The target is L-dopachrome isomerase, possibly just one domain of it. The site is a patch of loops and a short helix, with aromatic side chains beside a lysine and the chain's amino terminus. The binder is a nanobody whose CDR loops reach this patch.

Target sequence: MPVIHTHVSTPLSAEQRERIKTAYGQAITAVPGKSEGWLMCPFESDMPIYFAGDDSKPAAYVEVNVFGSDVPRSAWEQLTQSIMKALNEELGIPNDRTYIRYTATTDWGWNGSNF

Starting nanobody: EVQLQASGGGFVQPGGSLRLSCAASGSISSFDAIGWFRQAPGKEREFVSAIIGPSNANSYYADSVKGRFTISRDNSKNTVYLQMNSLRAEDTATYYCAPADGPYTPSGYDYWGQGTQVTVSS

Predicted starting complex, target first:
Amino acid sequence: MPVIHTHVSTPLSAEQRERIKTAYGQAITAVPGKSEGWLMCPFESDMPIYFAGDDSKPAAYVEVNVFGSDVPRSAWEQLTQSIMKALNEELGIPNDRTYIRYTATTDWGWNGSNF
Amino acid sequence: EVQLQASGGGFVQPGGSLRLSCAASGSISSFDAIGWFRQAPGKEREFVSAIIGPSNANSYYADSVKGRFTISRDNSKNTVYLQMNSLRAEDTATYYCAPADGPYTPSGYDYWGQGTQVTVSS
């Protein structure tokens, strides 16, 4: 059960969102046992984001949350490359203005119960 | 990459029982969901049952098998089982285990392995 929650300071067209969603679906397979079939991709666009006190350039904040434990560091490294590539190519967001926060937890609810 | 292999098929009379096994080459806990699927000759592959998450608490069944089939996992044996009771001729198919893509959908998994044949006949 993976989530890639994307916050961007730019506008986000339906076509751009669809392409980013597709890239995320491919990227999430770097995490062992994860697939697009369980992936949730929330998007929030046109958000004021100050980085180093500056909101004049595009920025992004991404949260990657997965059900599980002991996710290999190499999986996170691959996700960083894929996510930042997608946001840069589609939205022009510089890599040095993108944060990604990674969390794995066994505290997960779905379909009326907890795991 | 972790591989899933189905086994335990055979010939059985109507009303009989079989238990299928799905063994993983790595840890089955790495999968969010593992499902059983079946394909009869000339038909599309269909969903049978899935177990979702790390325990037996979230088990799902196609309407055609509810009350007759039970999915379970044994973490100590790294295996998912399908206990099939009250078998009928229409249960005759090749059975596959694969990752379940989404909560009730057929897998988009591209490699299914050989599967295991279940034949229900008098």
């Amino acid at each position: 059960m993976p989530v890639i929650h994307t916050h961007v300071s730019t506008p986000l067209s339906a076509e751009q969102r669809e392409r980013i969603k597709t890239a995320y679906g491919q990227a999430i397979t770097a995490v062992p046992g994860k697939s697009e079939g369980w992936l949730m991709c929330p998007f929030e666009s046109d958000m004021p984001i100050y980085f180093a006190g500056d909101d004049s350039k595009p920025a992004a904040y991404v949260e990657v949350n997965v059900f599980g434990s002991d996710v290999p560091r190499s999986a996170w490294e691959q996700l960083t490359q894929s996510i930042m590539k997608a946001l840069n190519e589609e939205l022009g967001i510089p890599n040095d203005r993108t944060y990604i926060r990674y969390t794995a937890t066994t505290d997960w609810g779905w379909n009326g119960s907890n795991f | 990459e972790v591989q899933l292999q189905a086994s335990g098929g055979g010939f059985v009379q109507p009303g009989g029982s079989l238990r299928l096994s799905c063994a993983a080459s790595g840890s089955i806990s790495s999968f969010d969901a593992i499902g059983w699927f079946r394909q009869a000759p000339g038909k599309e592959r269909e969903f049978v049952s899935a177990i979702i998450g790390p325990s037996n608490a979230n088990s799902y069944y196609a309407d055609s098998v509810k009350g007759r089939f039970t999915i379970s996992r044994d973490n100590s044996k790294n295996t998912v089982y399908l206990q099939m009771n009250s078998l009928r001729a229409e249960d005759t198919a090749t059975y596959y285990c694969a990752p379940a893509d989404g909560p009730y959908t057929p897998s988009g998994y591209d490699y299914w392995g050989q599967g295991t044949q279940v034949t229900v006949s008098s």

Numbering runs sequentially along each chain, without an antibody scheme, and every mutation is in the nanobody. All structures and outcomes here are computed, and none has been checked by experiment. Each mutant is compared with the parent sequence, the best design up to that point.

## Mutant 1

Tryptophan goes in place of Asp32, phenylalanine in place of Gly102 and asparagine in place of Tyr104. Asp32 forms a salt bridge with target Lys34 and hydrogen bonds to the target's Met1 backbone. Gly102 grazes target Gly37 and Trp38, while Tyr104 has no consistent partner.

The mutant underperforms in silico and yields no reliable pose. Tryptophan cannot make the salt bridge, but any of these mutations could be responsible.

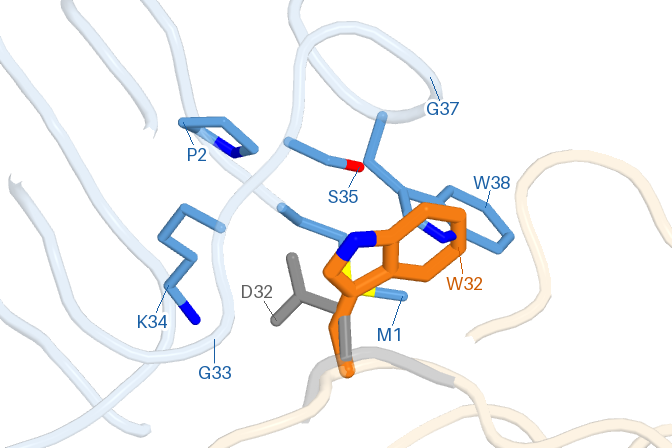
Tryptophan in place of Asp32, laid onto the parent's pose near target Met1, Lys34 and Trp38, with the old side chain gray, the new one orange and target residues blue. In every panel, a dashed line is a polar contact in that particular model; the discussion ignores those that don't recur across predictions.

## Mutant 2

This mutant has alanine in place of Ser29, which lacks a stable contact, and tyrosine in place of Asp101, which hydrogen bonds to target Ser35.

The pair is predicted to stabilize the complex and becomes the parent sequence. Tyr101 lies against target Ser35, Glu36 and Gly37, and Ala29 brushes target Phe67. The ring may help by covering more surface while removing a negative charge near the glutamate.

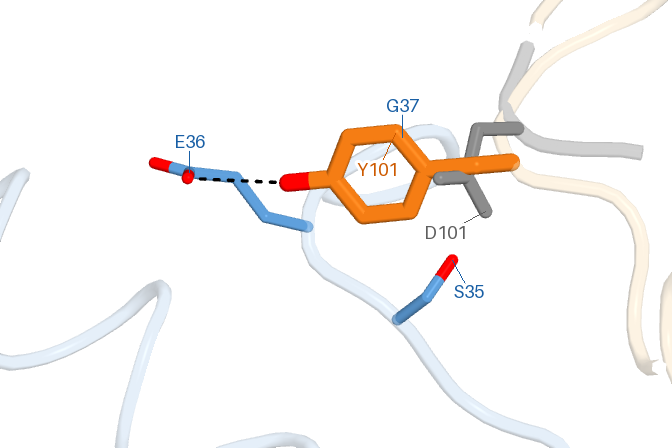
Tyrosine in place of Asp101, beside target Ser35, Glu36 and Gly37.

## Mutant 3

In CDR2, valine goes in place of Ile52 and isoleucine in place of Asn58. Ile52 rests on target Trp38 and Trp110, while Asn58 skims target Trp110, Asn111, Ser113 and Phe115.

The calculation disfavors the mutant. With no trustworthy pose, there are no contacts to explain why.

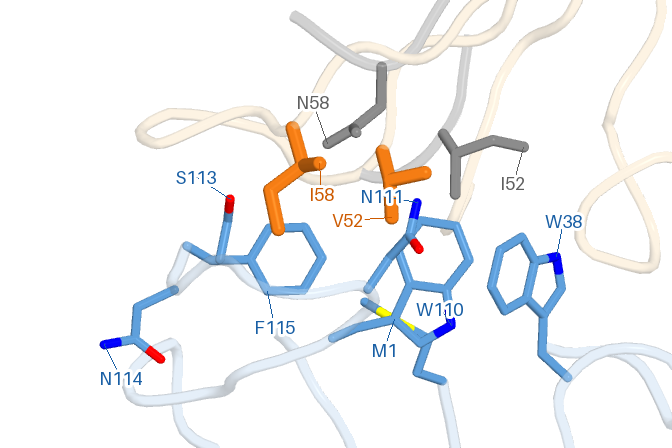
Valine in place of Ile52 and isoleucine in place of Asn58, near target Trp38, Trp110 and Phe115.

## Mutant 4

Valine again goes in place of Ile52, now with leucine in place of Asn58 and valine in place of Ala100, whose backbone hydrogen bonds to target Trp38.

Predicted affinity increases greatly, making this the parent sequence. Val52 keeps both target tryptophans and adds Phe115, Leu58 settles against target Ser113 and Phe115, and Val100 retains the backbone bond. Mutant 3 shares Val52, so the difference lies with Leu58, Val100 or both. Leucine, branching farther from the backbone than isoleucine, may fit this aromatic surface better.

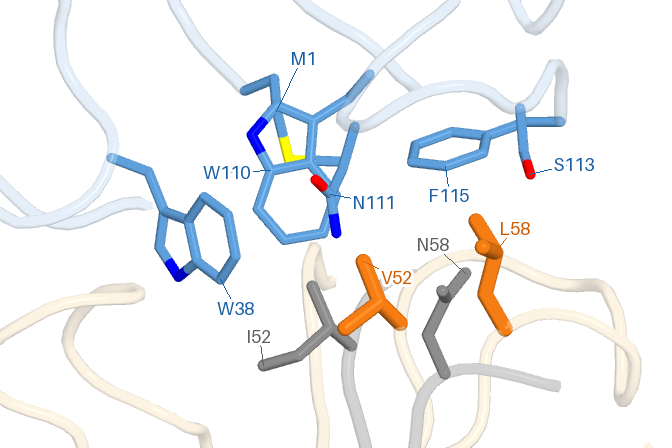
Valine in place of Ile52 and leucine in place of Asn58, near target Trp38, Trp110, Ser113 and Phe115.

## Mutant 5

Here lysine stands in place of Ser30, which hydrogen bonds with target Pro32 and Lys34, and aspartate in place of Leu58, which lies on target Ser113 and Phe115.

The mutations are predicted to destabilize the complex substantially. Lys30 leans on Pro32 without those bonds, and Asp58 retains only Phe115. Both the lost bonds and a charge against an aromatic ring are plausible costs.

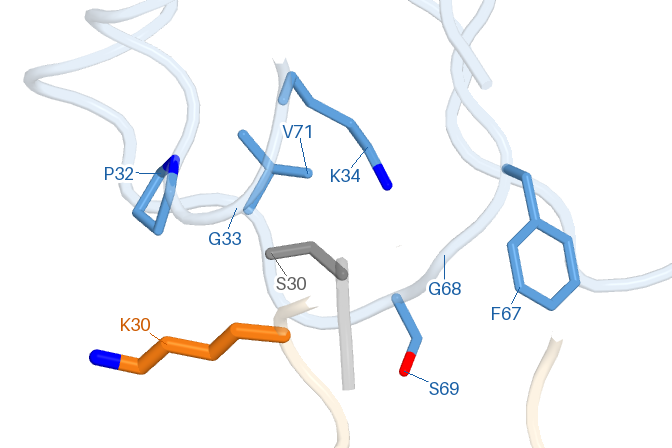
Lysine in place of Ser30, near target Pro32, Gly33 and Lys34.

## Mutant 6

Arginine goes in place of Gly53, which lightly touches target Phe67 and Phe115, and aspartate in place of Gly102, next to target Gly37 and Trp38.

The calculation strongly disfavors this pair and finds no dependable pose. These glycines may sit where there is little room for a side chain.

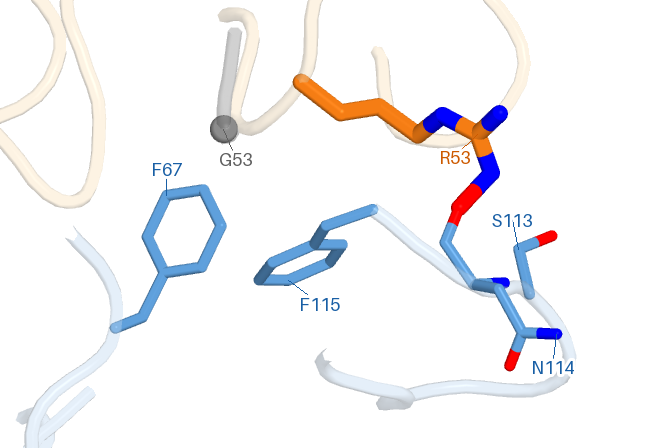
Arginine in place of Gly53, near target Phe67 and Phe115.

## Mutant 7

CDR3 receives valine in place of Pro103, which rests on target Trp38 and Trp110, and proline in place of Tyr109, which grazes target Lys34 and Ser35.

Predicted affinity decreases sharply. Val103 still meets both tryptophans, but Pro109 has no lasting contact, and the binder's Tyr101 loses a backbone bond to target Ser35. Because proline restricts the backbone, removing one and adding another probably reshapes the loop.

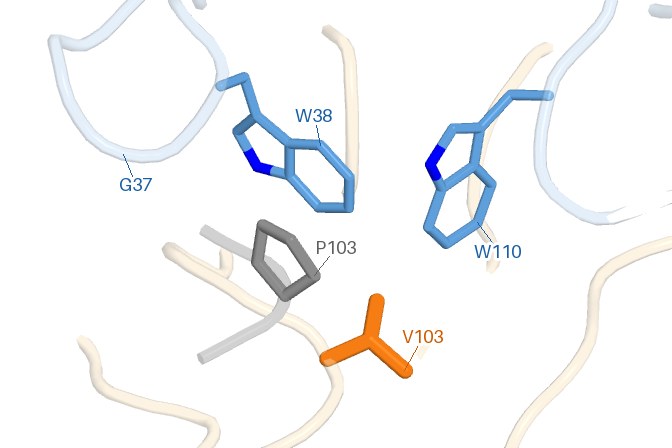
Valine in place of Pro103, beside target Trp38 and Trp110.

## Mutant 8

Phenylalanine goes in place of Asp32, the partner of target Met1 and Lys34, and glutamate in place of Gly102, beside target Trp38.

This mutant underperforms by a wide margin in silico, with no credible pose. Like mutant 1, it removes the salt bridge and enlarges position 102 together, so the effects cannot be separated.

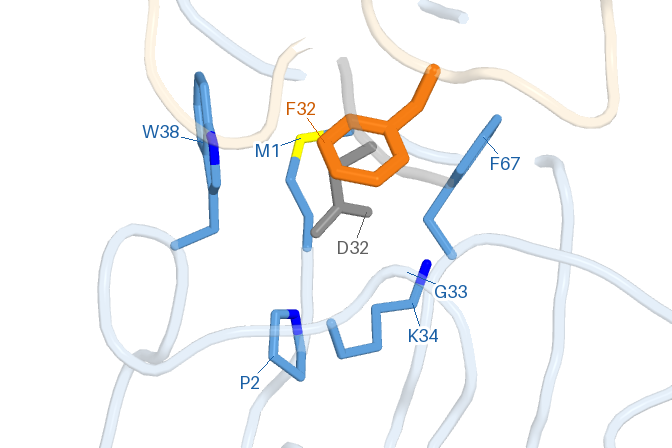
Phenylalanine in place of Asp32, near target Met1, Lys34 and Trp38.

## Mutant 9

This mutant carries glycine in place of Pro54, which lies against target Phe67 and Phe115, and serine in place of Ala57, which has no regular contact.

The calculation favors it, and it becomes the parent sequence. Gly54 only grazes those rings, and Ser57 brushes Phe115. The gains appear elsewhere: binder Asn56 meets target Phe115, binder Ser27 meets target Asp70, and binder Ser30 forms a backbone bond with target Ser69. A more flexible CDR2 may let neighboring CDR1 settle closer.

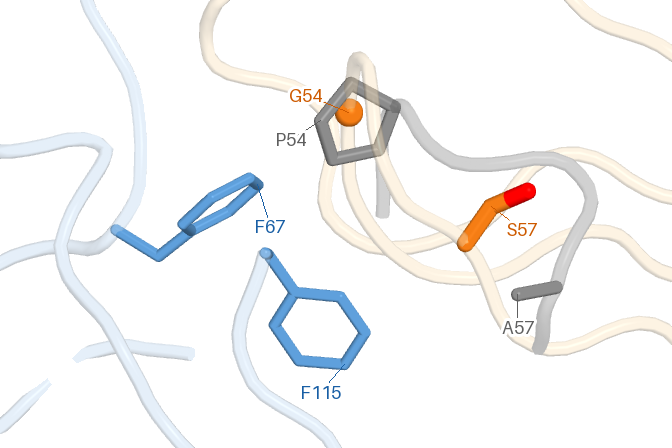
Glycine in place of Pro54 and serine in place of Ala57, near target Phe67 and Phe115.

## Mutant 10

Tryptophan goes in place of Val52, which sits on target Trp38 and Trp110, and threonine in place of Asn56, which contacts target Phe115.

Predicted affinity decreases. Trp52 trades Trp38 for Phe115, Thr56 disengages, and CDR1 loses contacts with target Ser69 and Asp70. The large ring may push the binder out of position.

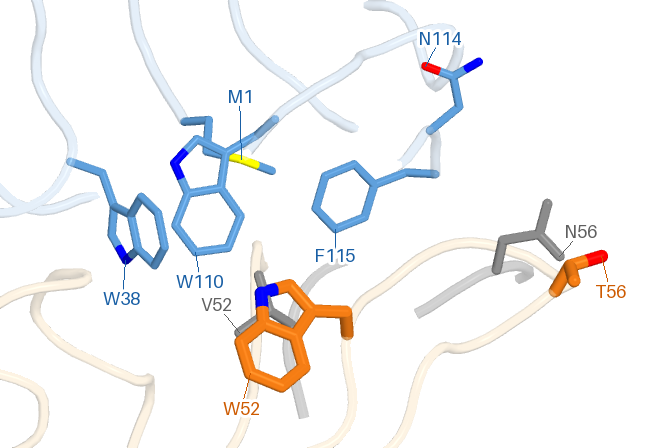
Tryptophan in place of Val52 and threonine in place of Asn56, near target Trp38, Trp110 and Phe115.

## Mutant 11

The mutations are threonine in place of Ser57, at the edge of target Phe115, and leucine in place of Pro103, on target Trp38 and Trp110.

The result is strongly disfavored by the calculation. Thr57 behaves much like serine, but Leu103 loses Trp110, and binder Tyr101 loses its backbone bond to target Trp38. This again suggests that the proline shapes CDR3.

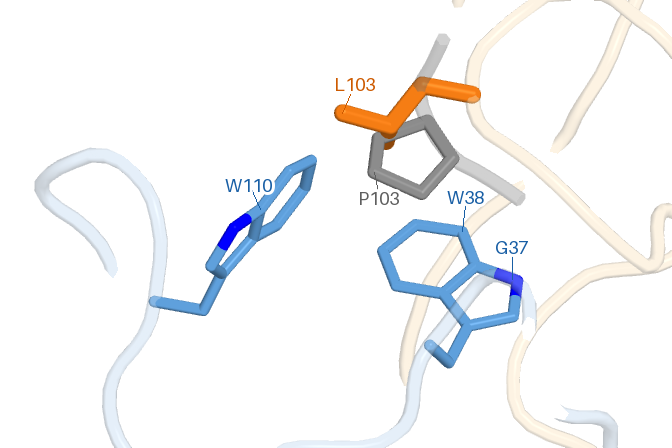
Leucine in place of Pro103, near target Trp38 and Trp110.

## Mutant 12

Leucine goes in place of Ala29, and phenylalanine in place of Pro103 on the target's tryptophans. Ala29 now nestles against target Ser69 and Asp70, with a backbone bond to the serine.

Together they are predicted to destabilize the complex greatly. Phe103 keeps both tryptophans, but Leu29 disengages and binder Ser27 loses target Asp70. Leucine may be too large for this close approach.

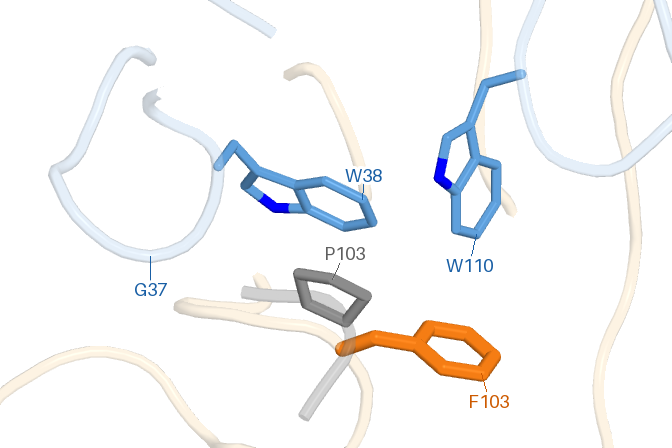
Phenylalanine in place of Pro103, beside target Trp38 and Trp110.

## Mutant 13

Leucine stands in place of Gly53, near target Phe67 and Phe115, and proline in place of Tyr101, whose backbone hydrogen bonds to target Ser35 and Trp38.

The mutant falls far short of the parent in silico, and its pose is uncertain. Proline lacks both the tyrosine ring and a backbone NH donor, though crowding at position 53 could matter too.

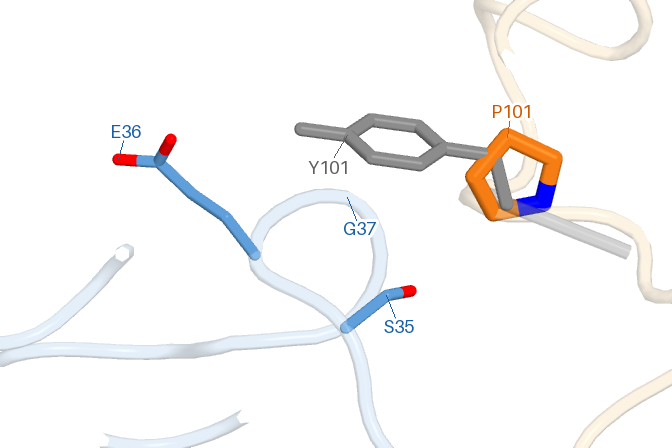
Proline in place of Tyr101, near target Ser35, Glu36 and Gly37.

## Mutant 14

Arginine goes in place of Ser57 and leucine in place of Gly102. The old residues lightly touch target Phe115 and Trp38, respectively.

Predicted affinity decreases steeply. Arg57 finds no partner, and although Leu102 reaches target Trp38 and Trp110, CDR1 loses bonds to target Ser69 and Asp70. Added bulk on one side may lift the other.

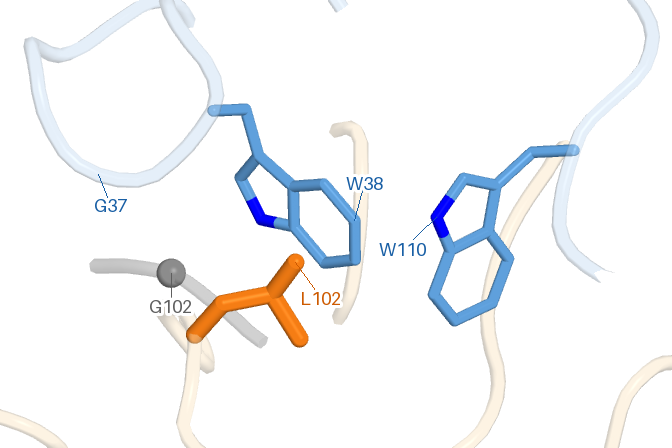
Leucine in place of Gly102, near target Gly37, Trp38 and Trp110.

## Mutant 15

This mutant has leucine in place of Gly53, beside the target's Phe67 and Phe115, and alanine in place of Gly102, beside its Gly37 and Trp38.

It is heavily disfavored by the calculation, and no convincing pose emerges. Alanine is a small addition, but since mutant 13 also carries Leu53, the leucine may suffice to explain the result.

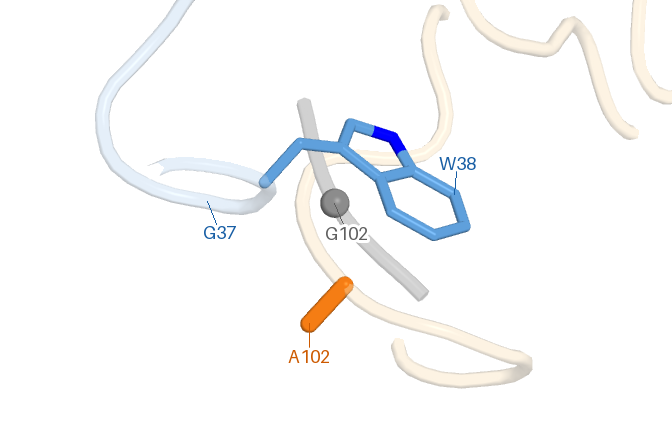
Alanine in place of Gly102, near target Gly37 and Trp38.

## Mutant 16

Threonine goes in place of Phe31, serine in place of Tyr101 and tryptophan in place of Gly102. Phe31 covers target Pro32 and Gly33, Tyr101 covers target Ser35 and Gly37, and Gly102 skims target Trp38.

A large destabilization of the complex is predicted. Trp102 gains a backbone bond to target Gly37 and contacts with both tryptophans. However, Thr31 and Ser101 cover less surface, and CDR1 loses bonds to target Ser69 and Asp70, which apparently outweighs the gain.

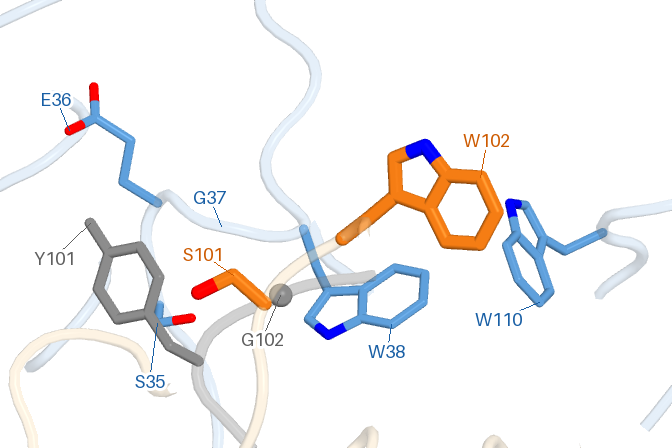
Serine in place of Tyr101 and tryptophan in place of Gly102, near target Ser35, Gly37, Trp38 and Trp110.

## Mutant 17

CDR1 receives valine in place of Ser30, which hydrogen bonds with target Pro32, Lys34 and Ser69, and arginine in place of Asp32, which pairs with target Lys34.

The mutant severely underperforms in silico. The binder shifts, leaving Arg32 on target Phe67 and Phe115 and Val30 just grazing target Gly33. Valine has no hydroxyl to offer, and arginine is probably repelled by the lysine.

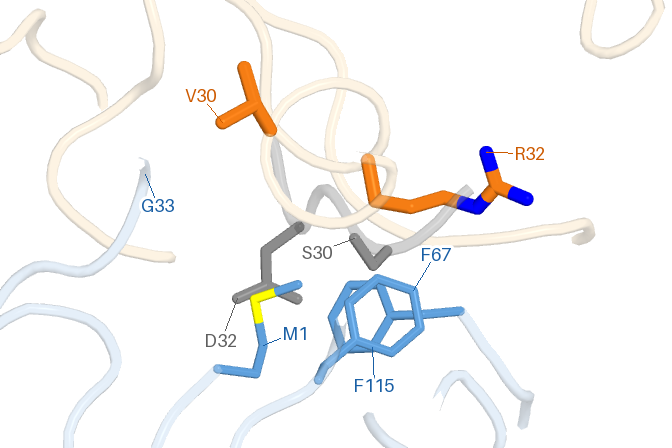
Arginine in place of Asp32 and valine in place of Ser30, with the old binder laid onto the new pose, near target Gly33, Phe67 and Phe115.

## Mutant 18

Histidine goes in place of Ala29, against target Ser69 and Asp70, and leucine in place of Phe31, against target Pro32 and Gly33.

Predicted affinity decreases markedly. His29 only brushes target Gly68, Leu31 only brushes Gly33, and binder Ser27 loses target Asp70. As in mutant 12, a larger residue at position 29 may crowd CDR1 away, and losing the flat ring at 31 may add to the cost.

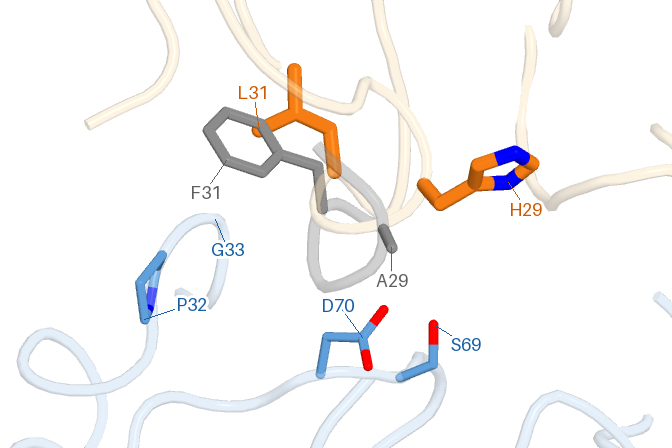
Histidine in place of Ala29 and leucine in place of Phe31, near target Pro32, Gly33, Ser69 and Asp70.

The best design overall is mutant 9, which far outperforms the start in silico and has a confidently predicted interface. It carries Ala29, Val52, Gly54, Ser57, Leu58, Val100 and Tyr101.

Final nanobody: EVQLQASGGGFVQPGGSLRLSCAASGSIASFDAIGWFRQAPGKEREFVSAIVGGSNSLSYYADSVKGRFTISRDNSKNTVYLQMNSLRAEDTATYYCAPVYGPYTPSGYDYWGQGTQVTVSS

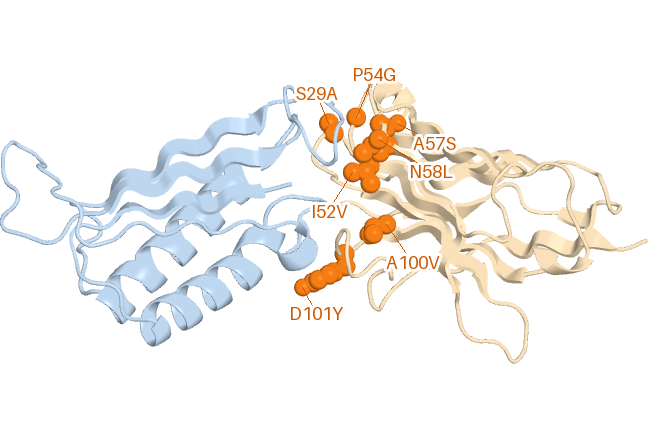
The final complex, with the target pale blue, the binder pale orange and side chains that differ from the start as orange spheres.

What the predictions favor is a close fit to the target's aromatic and polar patches, though no mutation was tried alone. Target Trp38, Trp110 and Phe115 suit modest hydrophobic residues, here the binder's Val52, Leu58 and Pro103. The binder's Asp32 supplies the negative charge for target Lys34, while its Phe31 and Tyr101 lay rings over the neighboring surface. Small residues in CDR1, namely Ser27, Ala29 and Ser30, allow hydrogen bonds with target Ser69 and Asp70, and binder Tyr60 bonds to target Asn111.

The predictions also favor keeping glycine at binder positions 53 and 102, and the flexible Gly54 alongside Ser57. They argue against bulk at 29 or 52, a negative charge at 58, replacing Asp32 or Pro103, and new prolines in CDR3. Extra contact with the target's tryptophans does not appear to pay when CDR1 loses its hold.